# Side-chain swaps in a nanobody against a phage tail assembly protein

Target, a phage tail assembly protein from Micrococcales: MATRRTSEKPKYQVVDGKLHAQTPEGEIILPLRFKTKLIRAARDIKNGQGDELDQFFYIIDALGDFDTLAVIDELDFVEETTPLVMEFFKAFGEQQRATTGESRASSN

Starting nanobody (VHH): QVQLVESGGALVQPGGSLRLSCAASGFDAGYFSRRWYRQAPGKEREWVAGMSGLVRTPSYEDSVKGRFTISRDDARNTVYLQMNSLKPEDTAVYYCNVGVLNDYWGQGTQVTVSS

Modelled complex:
């Protein structure tokens, strides 16, 4: 049962085409627009068998943002890093759905 | 509850066709990589086909390329595996997986190719 609010910022939010994530180790801001070459390279990791974690770190490493990597490296893997990776891919995909007008699949 | 449910497995003759389905519930799997694996009797589970979450492109294990086609219906939160020109060596339990949820597997669906 939550008894107090400590922050008014949402945990994850897309602002000006970037994903903002609030973490115990600080705010992470990730771009959501990339050159085709980077996306194609990330897709091709492990002969196309790379999972989202593999692809996420390939992309983040390629951006060269060492300050962001330092924050991520201190996060709890299960409670913070995994949800961050999920939110990154969701935010990236939502840009595509917004431009095509495609609706989300229902979950029941 | 996150669930993956495979269906469509059956007994078919060599040369036949089947379409497998994998329905996801509890989250929108359309943002993520979708993968099919299979496990034949006495063998380890092996990757068969996948569709990248980033660019939605298919990839296939060499022995099924040209015969199997992975596709998706995001409105139904479902991925499919169309299997044509089936061979006895395709006999296996087929499993689907969502890459970001690597620990989540369906119960599998049995495909048997036999005369």
């Amino acid at each position: 049962m939550a008894t107090r609010r400590t922050s008014e910022k949402p945990k994850y939010q897309v602002v000006d085409g970037k994903l903002h994530a609030q973490t115990p180790e600080g705010e992470i801001i990730l771009p959501l627009r990339f050159k085709t070459k980077l996306i194609r390279a990330a897709r091709d990791i492990k002969n196309g068998q790379g999972d989202e974690l593999d692809q996420f770190f390939y992309i983040i490493d390629a951006l060269g943002d060492f300050d962001t990597l330092a924050v991520i490296d201190e996060l709890d893997f299960v409670e913070e890093t995994t949800p961050l990776v999920m939110e990154f891919f969701k935010a990236f995909g939502e840009q595509q759905r917004a431009t095509t007008g495609e609706s989300r699949a229902s979950s029941n | 509850q996150v669930q993956l449910v495979e269906s469509g497995g059956a007994l078919v003759q060599p040369g036949g066709s089947l379409r497998l389905s994998c329905a996801a519930s509890g989250f929108d799997a359309g943002y993520f990589s979708r993968r099919w694996y299979r496990q034949a009797p006495g063998k380890e589970r092996e990757w068969v086909a996948g569709m990248s979450g980033l660019v939605r492109t298919p990839s296939y294990e060499d022995s099924v390329k040209g015969r199997f086609t992975i596709s998706r219906d995001d409105a139904r939160n479902t991925v499919y595996l169309q299997m044509n020109s089936l061979k006895p060596e395709d006999t296996a339990v087929y499993y689907c997986n969502v890459g970001v949820l690597n620990d989540y597997w369906g119960q599998g669906t049995q495909v048997t190719v036999s005369s």

The site combines the target's helical residues I39, A42, R43, E52 and Q55, a loop from N47 to D51, and a helical stretch from M86 to R97. Both chains are numbered sequentially, without an antibody numbering scheme. Every structure and outcome here is computed, and none has been tested by experiment. Each design is built on the current lead, initially the starting nanobody, and compared with it.

## Design 1: F32→D

The binder's F32, in CDR1, lies against target E52, M86 and F89. What happens when it becomes aspartate?

Result: Computed binding goes down, and the model cannot place the nanobody with confidence. Aspartate probably suits this spot poorly because it removes a nonpolar ring and brings negative charge near E52.

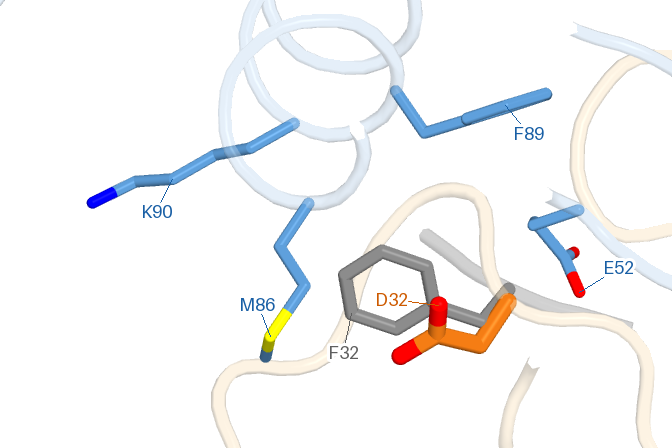
F32→D laid onto the earlier pose, with the old side chain gray, the new one orange, and target E52, M86, F89 and K90 blue. Each close-up shows one of several predicted models, with close polar atoms joined by dashes; some don't hold up in repeat predictions, and the text doesn't count them.

## Design 2: Y31→L + L54→I

In CDR1, Y31 touches target K90, G93, E94 and R97 and hydrogen-bonds to E94. In CDR2, L54 sits among target A42, Q55, I59, F89 and F92. How do leucine and isoleucine compare?

Result: The pair is less likely to bind, by the model, and yields no reliable pose. Losing tyrosine's ring and hydroxyl could matter, as could moving the branch point at 54, but the effects cannot be separated.

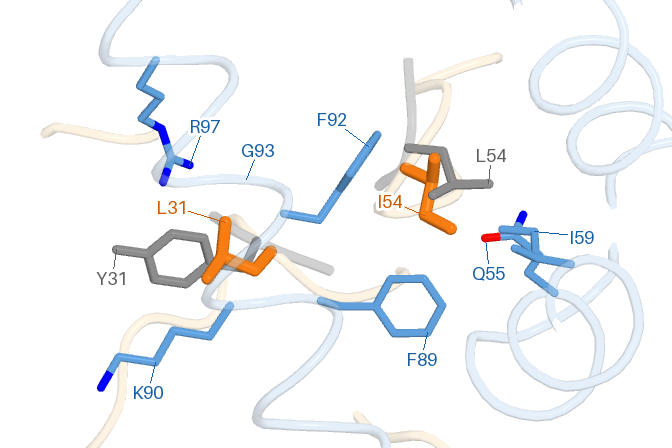
Y31→L + L54→I, with target Q55, F89, K90, F92 and R97.

## Design 3: V55→D

V55 in CDR2 rests against target R43. What does aspartate do here?

Result: Computed binding goes up sharply, and this becomes the current lead. D55 stays against R43 and forms a salt bridge with it, while binder T57 gains a hydrogen bond to R43 and binder L54 reaches target I39. Giving the arginine an oppositely charged partner probably explains the gain.

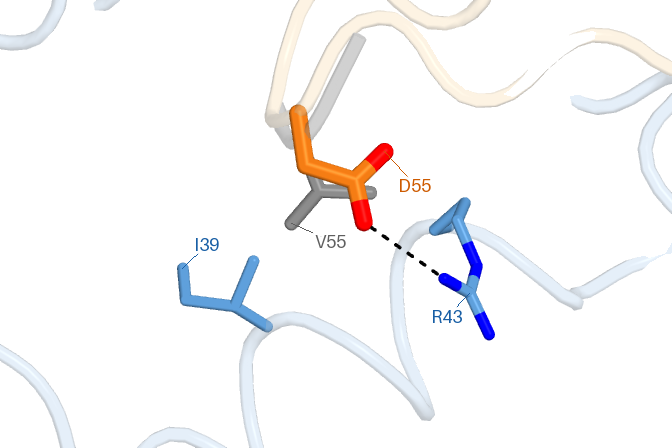
V55→D, with target I39 and R43.

## Design 4: G99→M

G99 in CDR3 only grazes target D51 and E52. What follows from giving it a methionine side chain?

Result: By the model, this design is less likely to bind. M99 meets D51, and contacts appear elsewhere, including a salt bridge from binder D28 to target R104. However, binder V100 and N102 lose their hydrogen bonds to target E52 and D51, suggesting that the bulk displaces CDR3.

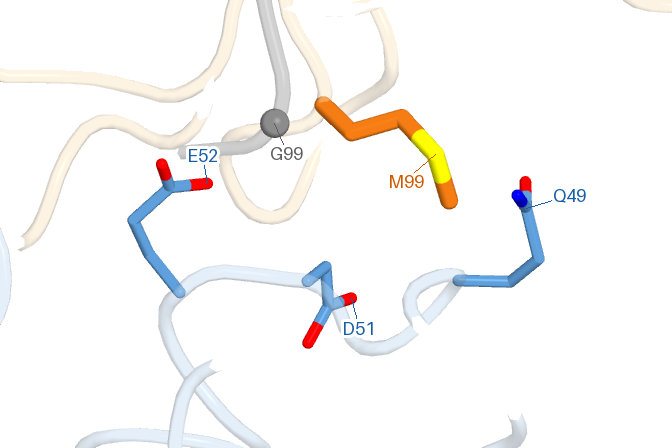
G99→M, with target Q49, D51 and E52.

## Design 5: T57→Y

T57 in CDR2 touches target R43 and hydrogen-bonds to it. How does tyrosine fare in its place?

Result: The design is more likely to bind, by the model, and the swap joins V55→D in the current lead. Y57 contacts R43 without the hydrogen bond, while binder L54 gains contact with target I59 and binder D55 with target I39. An aromatic ring may offer arginine a better surface to lie against.

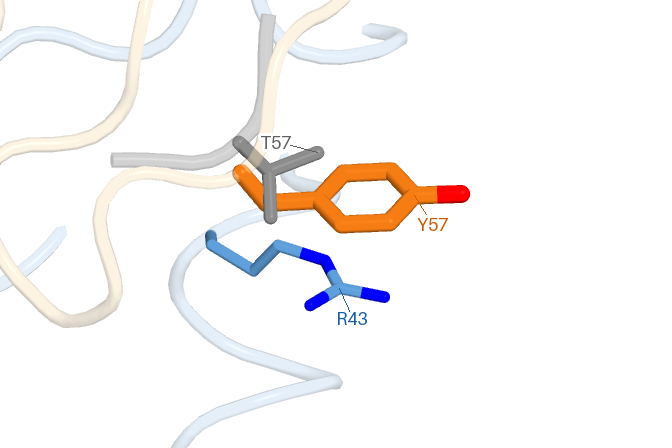
T57→Y, with target R43.

## Design 6: Y57→E

The binder's Y57 now lies against target R43. What if it becomes glutamate?

Result: Computed binding goes down. E57 touches R43 but makes no salt bridge, and the arginine trades its packing against binder L54 and D55 for binder S52. A second acid may draw R43 out of a favorable arrangement.

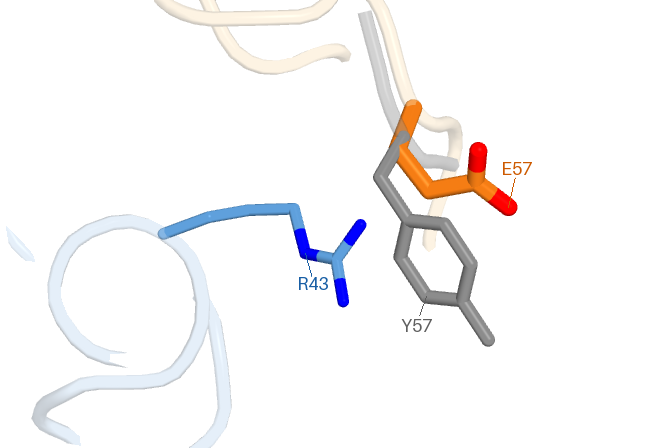
Y57→E, with target R43.

## Design 7: Y31→V

The binder's Y31 spans target K90, G93, E94 and R97, with a hydrogen bond to E94. What is the effect of valine?

Result: The nanobody is far less likely to bind, by the model. V31 touches target F89, K90 and G93 but misses E94 and R97, and the hydrogen bonds from CDR3 to target D51 and E52 disappear. Valine seems too short to cover this helix, and it has no polar group for E94.

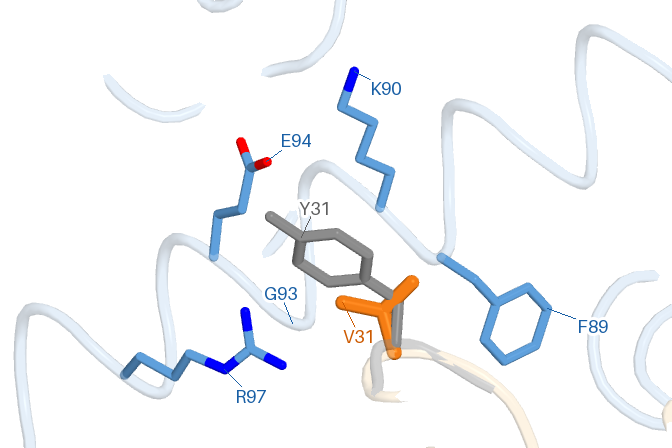
Y31→V, with target F89, K90, G93, E94 and R97.

## Design 8: Y31→W

Tryptophan takes the place of the same tyrosine, which runs along the target helix and bonds to E94. How does one aromatic compare with the other?

Result: Computed binding goes down. W31 keeps contact with target K90, G93 and E94 and exchanges R97 for R104, but the hydrogen bond to E94 is gone. A ring probably preserves much of the fit, with tyrosine's shape and hydroxyl supplying the rest.

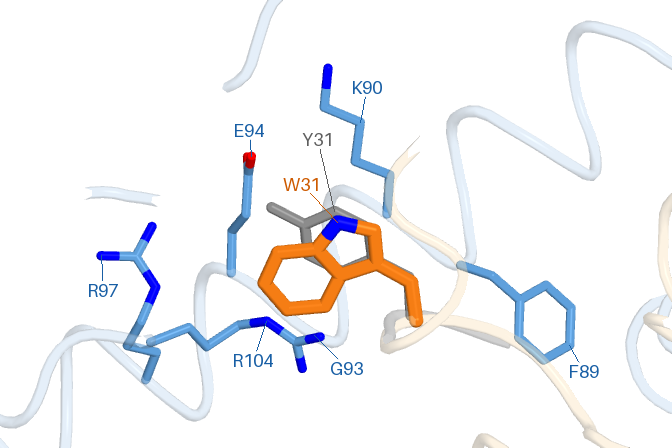
Y31→W, with target K90, G93, E94, R97 and R104.

## Design 9: S33→K + D55→E

S33 in CDR1 hydrogen-bonds to target E52 through both backbone and side chain. Binder D55 touches target I39 and pairs with R43. What do lysine and glutamate bring?

Result: Computed binding goes down steeply, and no dependable pose emerges. Both charges look complementary to their target neighbors, so added length may be the trouble, though this design cannot show which swap is responsible.

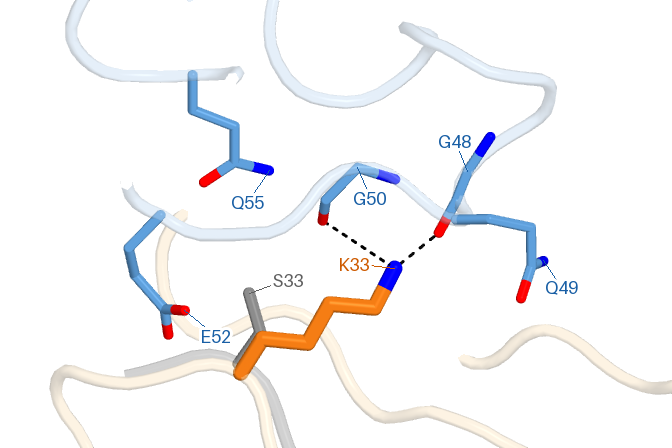
S33→K, with target G48, Q49, G50, E52 and Q55.

## Design 10: D55→E

Binder D55, which touches target I39 and forms the salt bridge to R43, now changes alone. How does glutamate perform with S33 in place?

Result: This design too is far less likely to bind, by the model, and its placement is uncertain. The charge is unchanged, so the extra methylene probably spoils the geometry at R43. This swap could account for the previous loss, leaving the effect of S33→K unknown.

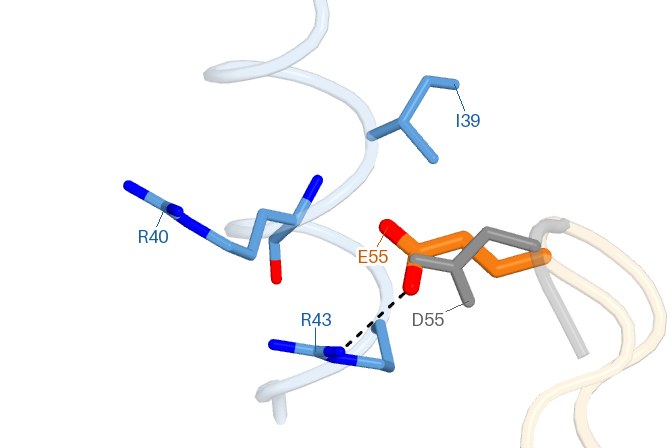
D55→E, with target I39, R40 and R43.

## Design 11: S33→N

The binder's S33 holds target E52 with backbone and side-chain hydrogen bonds. What changes with asparagine?

Result: Computed binding goes down, although N33 keeps those bonds and adds one to target Q55. Elsewhere, binder L54 loses target I39 and binder N102 loses its bond to target D51. The larger residue may shift the nanobody enough to outweigh the local gain.

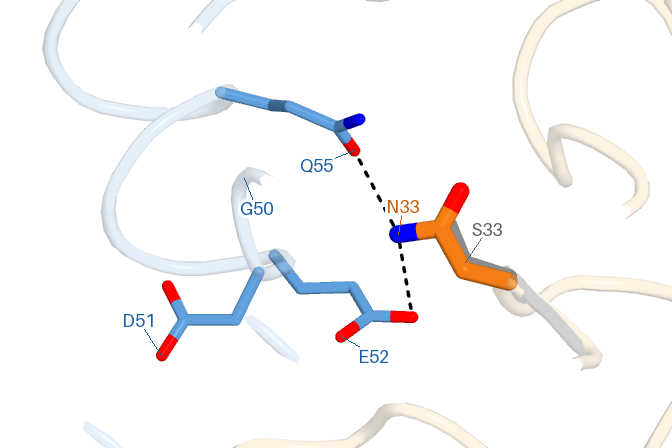
S33→N, with target G50, D51, E52 and Q55.

## Design 12: F32→Y + R35→H

Both residues belong to CDR1. F32 touches target E52, M86, F89 and K90, and R35 hydrogen-bonds to the backbone of target Q49. What do tyrosine and histidine do together?

Result: Computed binding goes up, and both swaps enter the current lead. Y32 keeps E52, M86 and F89 and adds a hydrogen bond to the M86 backbone, while H35 rests against Q49 without the old bond. Binder D74 gains a backbone hydrogen bond to target R104, and binder L54 loses target I59. The new hydroxyl plausibly helps, but neither swap can be credited alone.

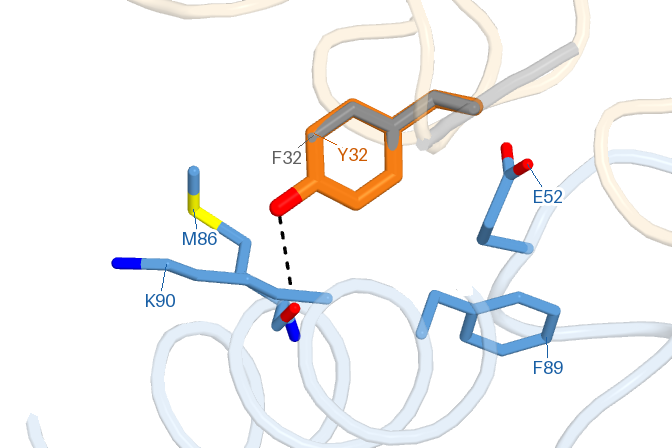
F32→Y, with target E52, M86, F89 and K90.

## Design 13: L54→Y

The binder's L54 is surrounded by target I39, A42, R43, Q55, F89 and F92. How does this pocket respond to tyrosine?

Result: The model finds the design less likely to bind. Y54 retains only I39 and F92, and binder D55 no longer nestles against target R43. The ring is probably too large to sit where leucine does.

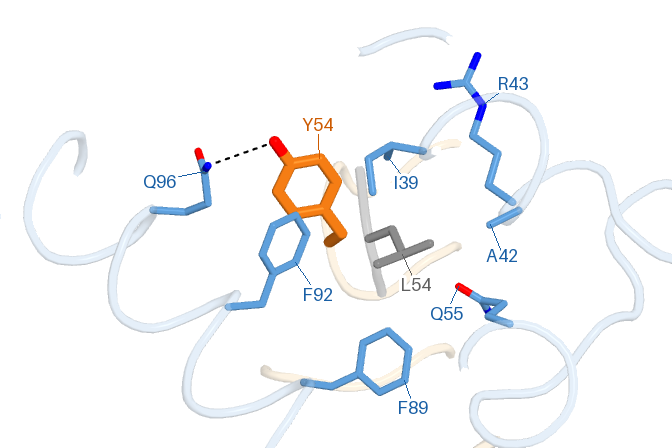
L54→Y, with target I39, A42, R43, Q55, F89 and F92.

## Design 14: S33→G + L54→S

Binder S33 bonds to target E52, and binder L54 occupies the pocket lined by target I39, F89 and F92. What happens when both become smaller?

Result: Computed binding goes down a long way, with no trustworthy pose. Glycine removes a hydroxyl that serves E52, and serine would leave a largely nonpolar pocket underfilled. Either or both could be responsible.

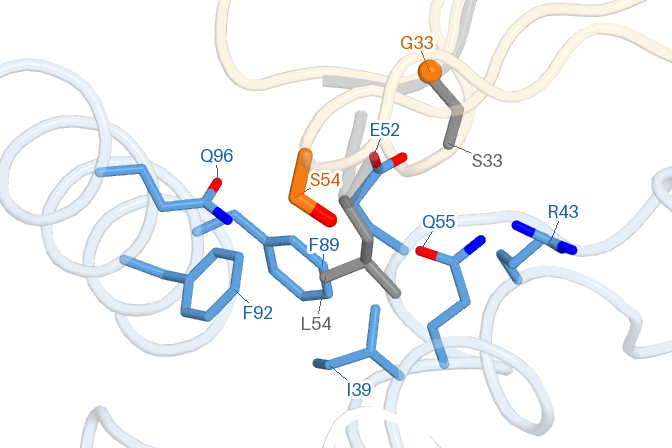
S33→G + L54→S laid onto the earlier pose, with target I39, E52, Q55, F89 and F92.

## Design 15: N102→H

N102 in CDR3 hydrogen-bonds to target D51. How does histidine compare?

Result: Computed binding is about the same, and the current lead keeps N102. H102 also bonds to D51, though binder D74 loses its backbone bond to target R104. Either side chain appears able to serve as the donor.

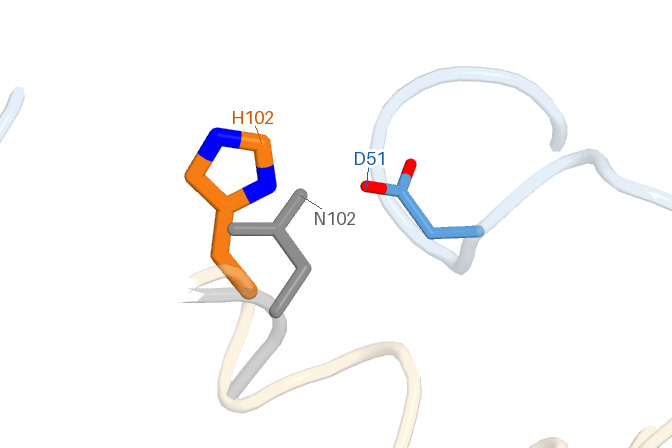
N102→H, with target D51.

## Design 16: S33→Y

The binder's S33 offers its hydroxyl and backbone to target E52. What if the hydroxyl sits on an aromatic ring?

Result: By the model, the design is far less likely to bind. Y33 touches target G48, G50 and Q55 and bonds to the backbones of R43 and G48, but only its backbone bond to E52 survives. Binder D55 also loses its packing against R43. The ring probably makes its new contacts at the expense of more valuable ones.

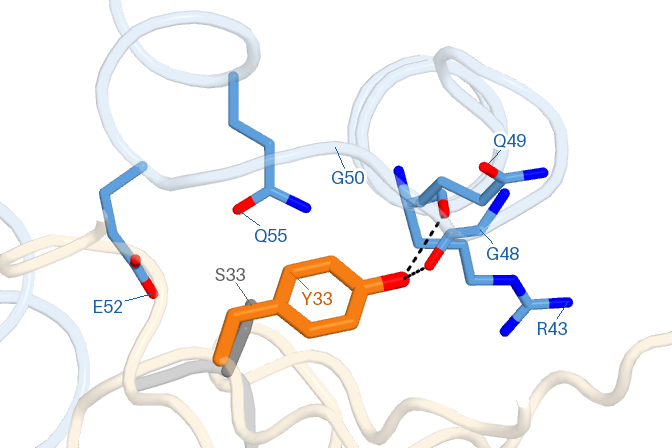
S33→Y, with target R43, G48, G50, E52 and Q55.

## Design 17: D55→R

Binder D55 lies against target R43 in a salt bridge. What does arginine do at this position?

Result: Computed binding goes down heavily, and the model settles on no convincing pose. The likely cause is that a long, positive side chain repels R43 where a short acid attracted it.

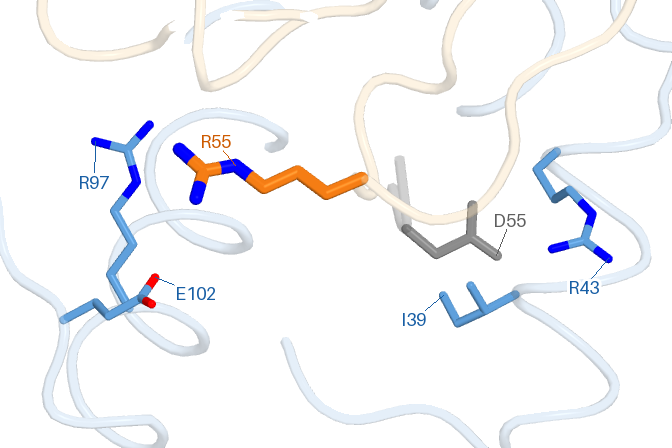
D55→R laid onto the earlier pose, with target I39, R43, R97 and E102.

## Design 18: D55→L

Leucine branches like aspartate but carries no charge. How does it fare in place of binder D55, the partner of target R43?

Result: This design is far less likely to bind, by the model. L55 touches target I39 and R43 but cannot form a salt bridge. As with the original valine, nonpolar contact seems a poor substitute for charge pairing.

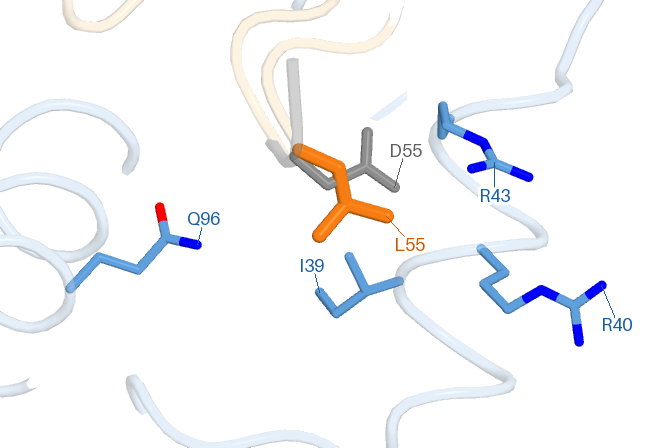
D55→L, with target I39, R40, R43 and Q96.

## The resulting nanobody: F32→Y + R35→H + V55→D + T57→Y

Design 12 is the best overall. By the model, it is far more likely to bind than the starting nanobody, and its interface is predicted with confidence.

Its sequence: QVQLVESGGALVQPGGSLRLSCAASGFDAGYYSRHWYRQAPGKEREWVAGMSGLDRYPSYEDSVKGRFTISRDDARNTVYLQMNSLKPEDTAVYYCNVGVLNDYWGQGTQVTVSS

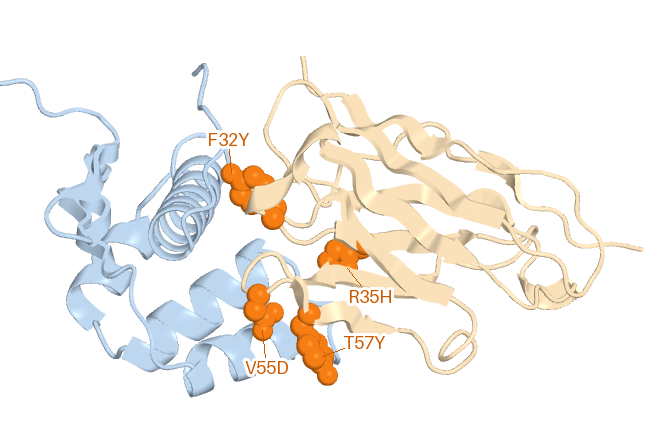
The whole final complex, with the target pale blue, the binder pale orange, and the side chains that differ from the start as orange spheres.

## What this target wants from a binder

In CDR2, the predictions favor a short acid at binder position 55, paired with target R43. Both charge and length appear to matter, since valine, leucine, arginine and glutamate all fall far behind aspartate. Beside it, they favor leucine at 54 for the pocket around target I39, F89 and F92, and tyrosine at 57 against R43.

In CDR1, they favor tyrosine at 31 to span the target helix and bond to E94, an aromatic ring at 32 against target M86 and F89, and a small serine at 33 for target E52. Y32 and H35 are supported only as a pair. In CDR3, they favor glycine over methionine at 99, with V100's backbone bonded to target E52, and accept asparagine or histidine at 102 for target D51.

The swaps to avoid, by these predictions, are acids at binder positions 32 and 57, added bulk at 33, 54 and 99, and replacement of Y31 or D55. Extra contacts do not ensure higher computed binding, particularly when they disturb those already made with target R43, D51 and E52.